# Designing a minibinder for a RelE/ParE family toxin

The target is a bacterial type II toxin-antitoxin system RelE/ParE family toxin.

Target sequence: MNVAWQLVLAKEFERSIRKLDKPDIRRIKTYLDQVVQLDNPKDLGKELTADKVGLWRYRVGNFRVLVKFEDQQMQVIALDVGHRSTIYR

Starting binder sequence: EEEEKEEEKEEAMAQFLANFNYEARKANPESAISKEVRRLVRRVAKKIKQKKITVKGFKRLMMSFMRKNRKALVKQMGRKTFRRTMRRLKAIQ

A model of the two together, with the target as the first chain:
Amino acid sequence: MNVAWQLVLAKEFERSIRKLDKPDIRRIKTYLDQVVQLDNPKDLGKELTADKVGLWRYRVGNFRVLVKFEDQQMQVIALDVGHRSTIYR
Amino acid sequence: EEEEKEEEKEEAMAQFLANFNYEARKANPESAISKEVRRLVRRVAKKIKQKKITVKGFKRLMMSFMRKNRKALVKQMGRKTFRRTMRRLKAIQ
Repeated sequence: MNVAWQLVLAKEFERSIRKLDKPDIRRIKTYLDQVVQLDNPKDLGKELTADKVGLWRYRVGNFRVLVKFEDQQMQVIALDVGHRSTIYR
Repeated sequence: EEEEKEEEKEEAMAQFLANFNYEARKANPESAISKEVRRLVRRVAKKIKQKKITVKGFKRLMMSFMRKNRKALVKQMGRKTFRRTMRRLKAIQ
């Protein structure tokens, strides 16, 4: 497959990432930019269970990035980001 | 604490793998070496997810691949990036 995945940032992700320190913002954004260059971004993610079916997460240090994949549009949608102790509401 | 250290190791491997995939393929995604990297990354990512590879095993596997394919990888990423990538690989704990 030669078509690249696109990273889409949801409004809540944008709000949440602005609260983080600049080095953490850079680490998270760099990782997401690299993940969408994979043939299958799901390879480095973990699917969530229970009442969060269809949601996935990536780990970046003490942070978790909640994502969802729109396979037909080849989009990785970054839904939210937060500290591992607080992200799951 | 033990579980947190283990997940930190898995993250380090995943971050290296994502960066390696990017650097090794960006210059010519359709090259033979890019196709080899794609297969490697998928195989190794599966092993990480299934907890079937240790950091020591990961480093050995990745160093072997990089040494075996040194000329092609240097053509793709440049000598400086290749050396930096090897140093980062060796530094993973």

All structures and outcomes here are computed rather than measured, and real binding may differ.

## Helix 1 and the target's helical face

What is the predicted consequence of the binder substitution A18G for target engagement? Probably much weaker engagement. A18, in helix 1, rests against target Y31, and with glycine no reliable bound arrangement emerges. Losing the methyl group may both remove that contact and loosen the helix.

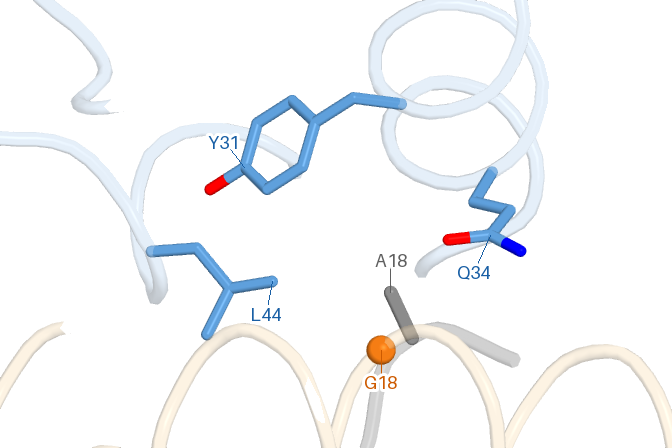
A18G is shown near target Y31, Q34 and L44, with the old side chain gray, the new residue orange and target residues blue. In every panel, a dashed line is a polar contact in that particular model; the discussion ignores those that don't recur across predictions.

Would you expect N21E to help this binder engage the target? No, it is expected to hinder engagement severely. Binder N21 hydrogen-bonds to the backbone of target Q37 and touches target L38. The variant cannot be placed confidently, perhaps because a glutamate side chain cannot donate that hydrogen bond.

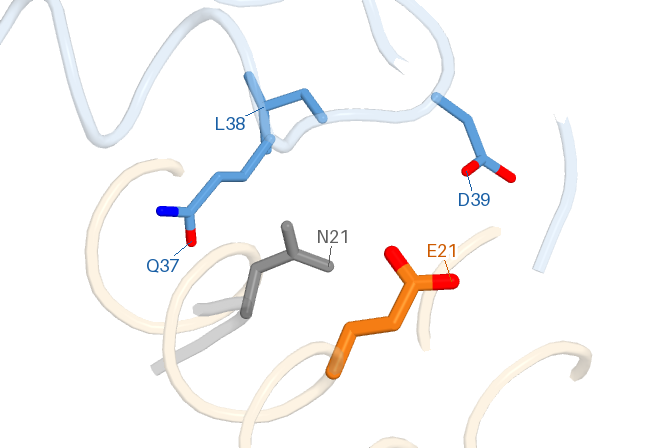
N21E is shown with target Q37, L38 and D39.

Could N21I boost the binder's affinity? No, predicted binding falls sharply, again with no dependable placement. Isoleucine could suit target L38 but has no polar group for the Q37 backbone, which suggests that hydrophobic contact alone is insufficient here.

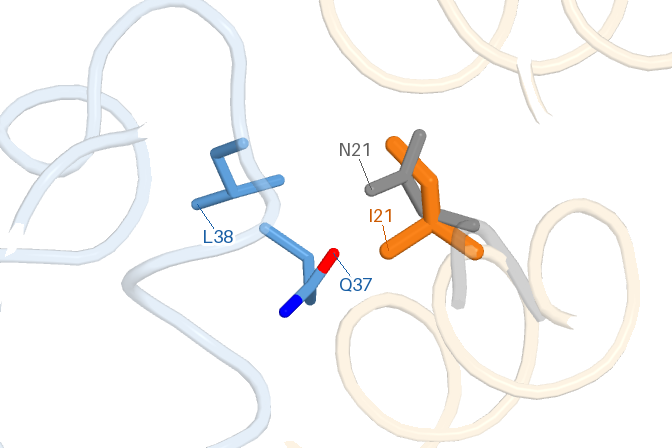
N21I is shown with target Q37 and L38.

What do A14Y and A18L together do to predicted engagement? They weaken it. Binder Y14 keeps alanine's contact with target L44 and adds a hydrogen bond to the target's D43 backbone. L18 reaches beyond target Y31 to Q34, V35, L38 and L44. However, binder Q15 leaves target Y31 and binder N21 loses its hydrogen bond, so the added bulk may displace the helix.

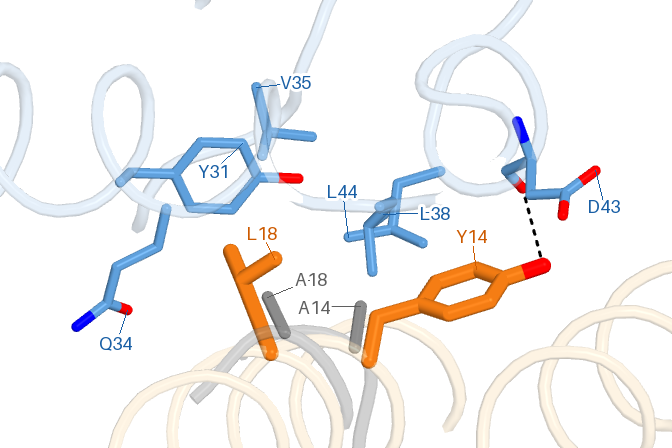
A14Y and A18L are shown with target Y31, Q34, V35, L38, D43 and L44.

## Helix 1 around target R59 and Y31

Would you expect E11A to help engagement? Yes, it is predicted to help, and this variant becomes the baseline. Binder E11 lies against target R59 and V60 and hydrogen-bonds to the G61 backbone. Alanine keeps only the R59 contact, while binder E7 gains a salt bridge to target R64. A smaller side chain may let the helix settle more favorably.

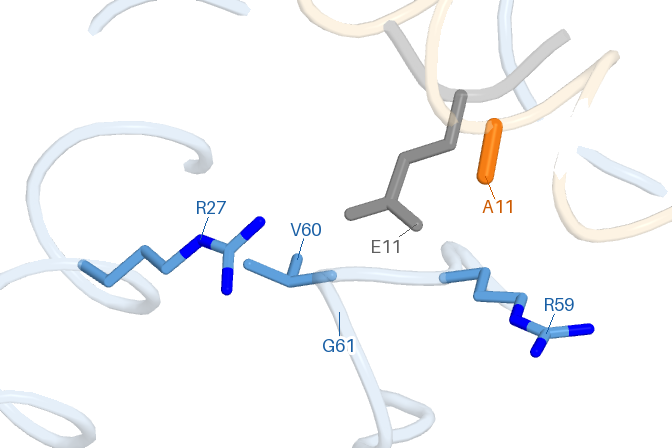
E11A is shown with target R27, R59, V60 and G61.

Could E8A with S64R boost affinity? Yes, modelled binding improves, and both join the baseline. Binder position 8 only grazes target R59, and position 64, in helix 3, has no lasting target contact, before or after. Binder E7 gains packing against target R59, and binder E30 a hydrogen bond to target N2. Salt bridges from binder E4 to target R64 and binder E7 to target K46 disappear. Neither substitution can be credited alone.

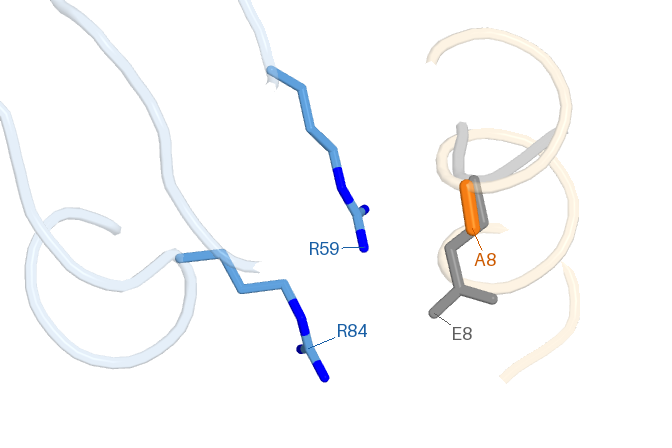
E8A is shown with target R59 and R84.

What is the predicted consequence of A18Y? Probably far weaker engagement. The binder's alanine fits against target Y31, whereas tyrosine leaves no convincing complex. Together with the glycine and leucine variants, this suggests a space best suited to a methyl group.

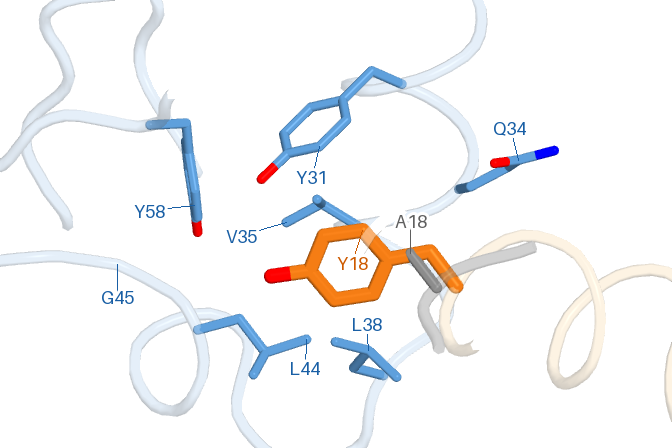
A18Y is shown with target residues including Y31, L38 and L44.

Would you expect E7Y to help? No, it is expected to hinder engagement greatly. Binder E7 forms salt bridges with target R57, R59 and R64, while tyrosine merely leans on R59. Binder E4, A14 and E30 also lose contacts. This arginine cluster appears to need a negative partner.

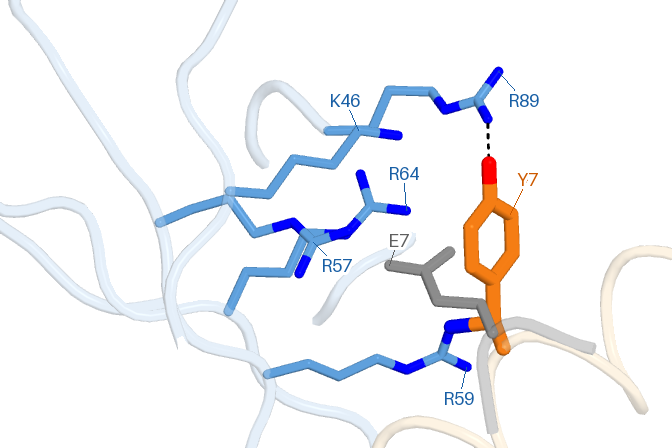
E7Y is shown with target residues including R57, R59 and R64.

## The edges of the interface

Could A32P boost affinity? No, predicted binding stays about level, and the baseline stands. Neither residue at this helix 2 position makes steady contact with the target. The hydrogen bond from binder E30 to target N2 is lost, apparently at little cost.

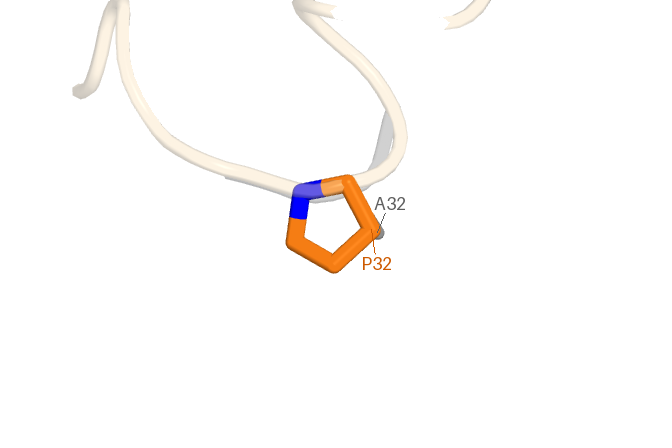
A32P is shown with no target residue near enough to draw.

How does E4D affect predicted engagement? Probably very little, and it is not kept. Early in helix 1, aspartate preserves glutamate's salt bridges to target R59 and R84 and its packing against R84. Charge seems to matter more than length here.

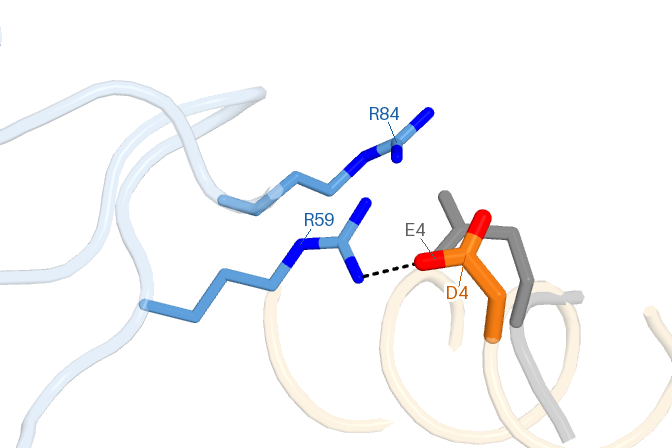
E4D is shown with target R59 and R84.

Would you expect E30Y to help? No, modelled engagement seems unaffected, so E30 stays. This binder loop residue trades a hydrogen bond to target N2 for bonds to the backbone of target M1 and N2, plus packing against M1. Contacts with a potentially mobile chain end may be worth little.

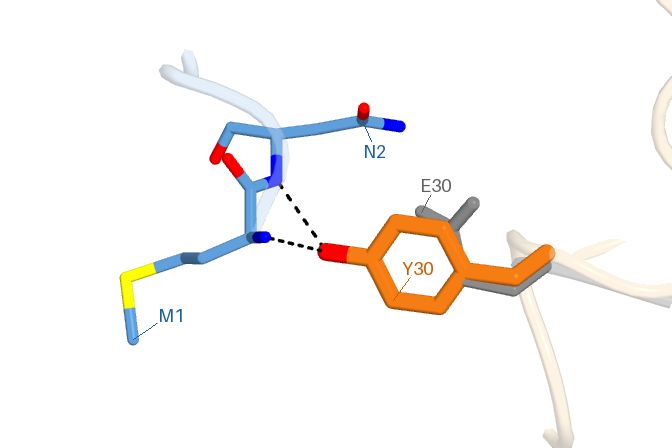
E30Y is shown with target M1 and N2.

## Along helix 1

Could L17Y boost affinity? No, predicted binding drops steeply. Binder L17 only brushes target L44, while tyrosine presses against L38 and L44, and binder A18 also reaches L38. Yet binder E4 loses its hold on target R59 and R84. The larger ring may tilt the start of the helix away.

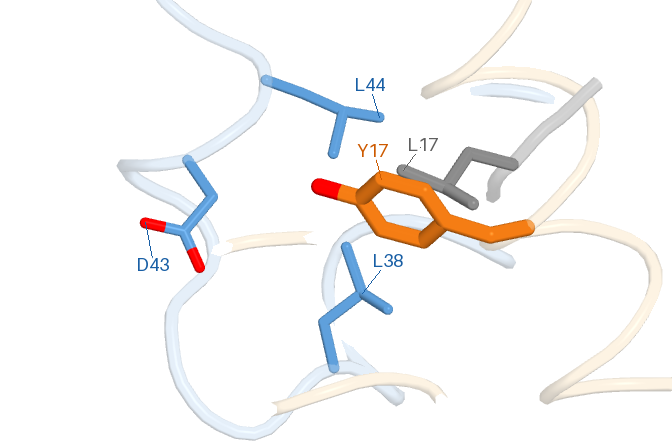
L17Y is shown with target L38, D43 and L44.

What is the predicted consequence of A8E with F20L? Probably no real change, and neither is kept. The restored E8 forms a salt bridge with target R59, which alanine only grazes, while binder position 20 makes no steady target contact either way. Binder E7 and K49 gain contacts, but binder R25 loses target D39 and binder E30 loses target N2, so the changes may cancel.

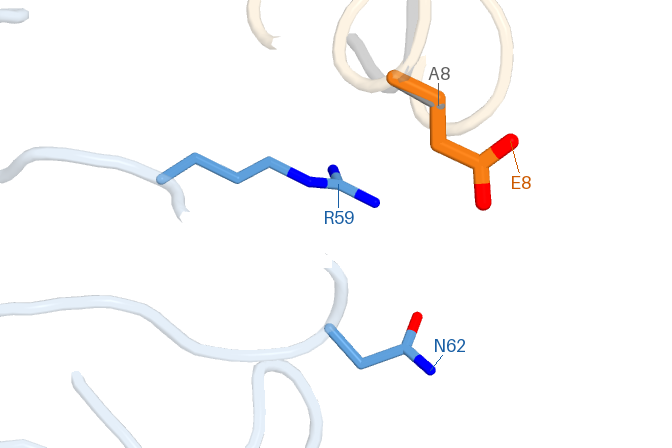
A8E is shown with target R59 and N62.

Would you expect Q15L to help? No, it is predicted to hinder engagement badly. Binder Q15 sits against target Y31 and V60 and hydrogen-bonds to the R59 backbone. With leucine the binder's placement becomes uncertain, plausibly because it lacks glutamine's polar amide.

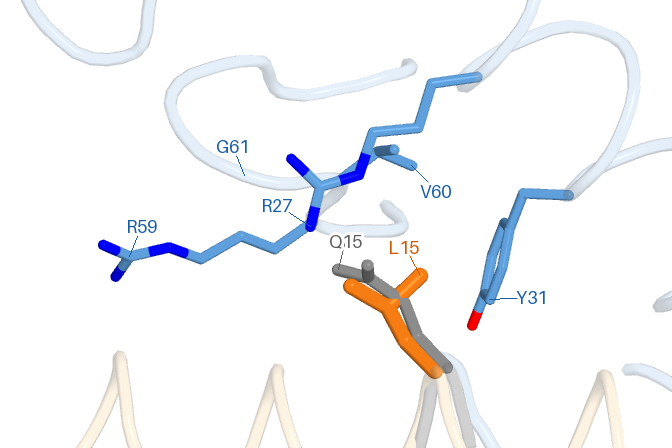
Q15L is shown with target residues including Y31, R59 and V60.

Could A11K boost affinity? No, expected binding is greatly reduced. Binder A11 touches target R59, and lysine yields no trustworthy complex. A long, positive side chain probably crowds and repels that arginine.

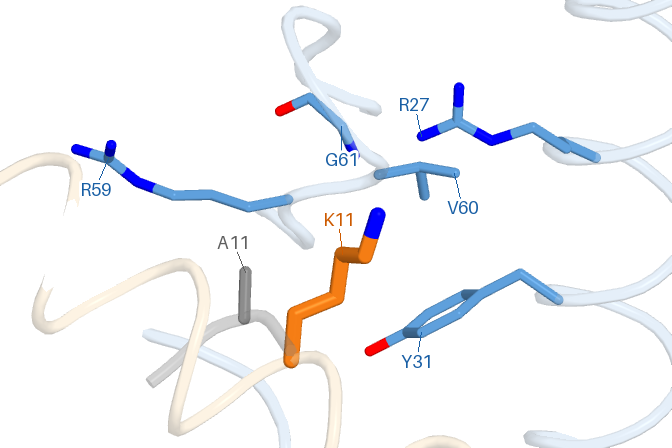
A11K is shown with target residues including R27, R59 and V60.

## Helices 1 and 2 around target Q34 to L44

What is the predicted consequence of R38G? Probably stronger engagement, and it enters the baseline. Binder R38, in helix 2, lies against target D39 and forms a salt bridge with it, whereas glycine hardly reaches it. Binder K49 gains packing against target D43, and binder E30 loses its bond to target N2. These contacts do not readily explain the gain.

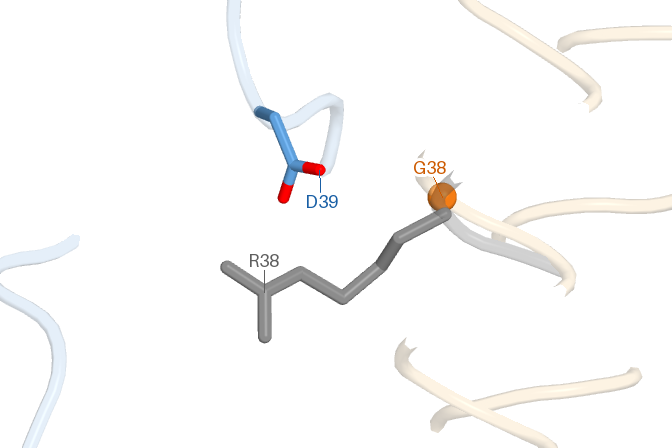
R38G is shown with target D39.

Would you expect N19S to help? No, predicted engagement seems unaffected, and N19 stays. Both side chains only skim target Q34 from helix 1, so there is probably little to gain or lose.

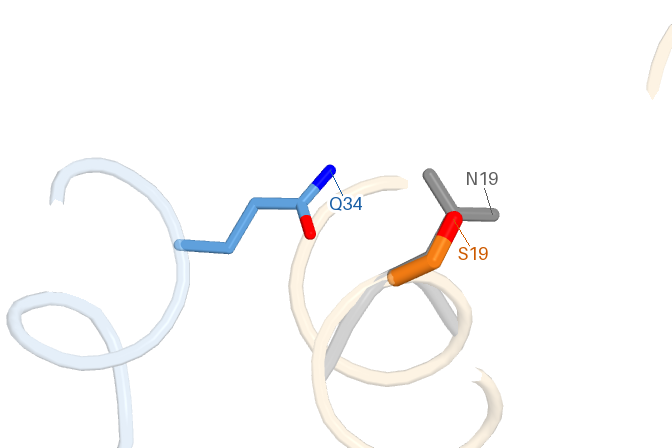
N19S is shown with target Q34.

Could A14I boost affinity? No, modelled binding is much weaker. Isoleucine keeps alanine's contact with target L44, and binder R42 gains packing against target D43. But binder E7 loses its salt bridge to target R57 and its packing against R59. The branched side chain may shift helix 1 off the arginine cluster.

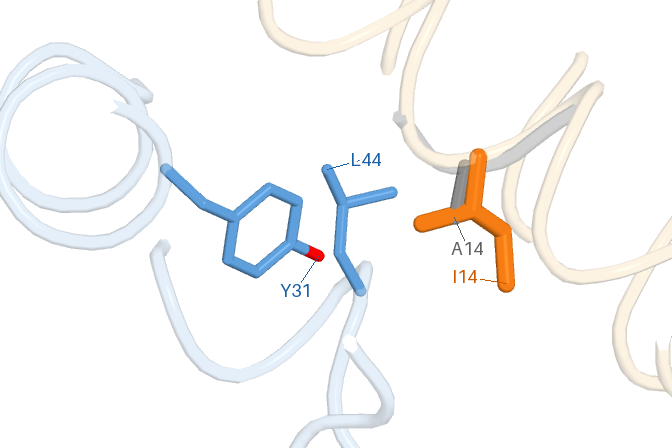
A14I is shown with target Y31 and L44.

## The whole interface

Which design comes out best? The one carrying E8A, E11A, R38G and S64R, which has a confidently modelled interface and is predicted to bind far better than the start.

Final binder sequence: EEEEKEEAKEAAMAQFLANFNYEARKANPESAISKEVGRLVRRVAKKIKQKKITVKGFKRLMMRFMRKNRKALVKQMGRKTFRRTMRRLKAIQ

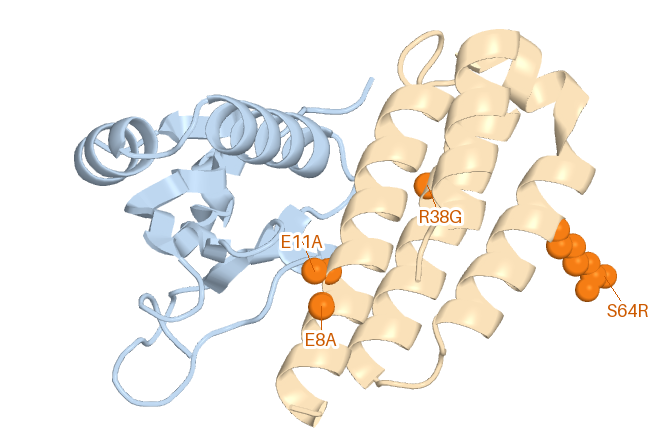
The final complex shows the target in pale blue and the binder in pale orange, with side chains that differ from the start as orange spheres.

What does this target want from a binder? The predictions favor a helix with acidic residues at binder positions 4 and 7, facing target R57, R59, R64 and R84. They favor alanine at 11, 14 and 18, against target R59, L44 and Y31 respectively. Amide side chains suit position 15, beside target Y31, and position 21, at the target's Q37 backbone.

Binder Y22 against target Q34, binder R25 paired with target D39, and binder R42, A45 and K49 around target D43 complete the modelled interface, though no variant tests them directly.

The predictions argue against bulk at binder positions 14, 17 and 18, glycine at 18, lysine at 11, and hydrophobic replacements for E7, Q15 or N21. Extra local contacts tend not to pay when they cost interactions elsewhere along the helix.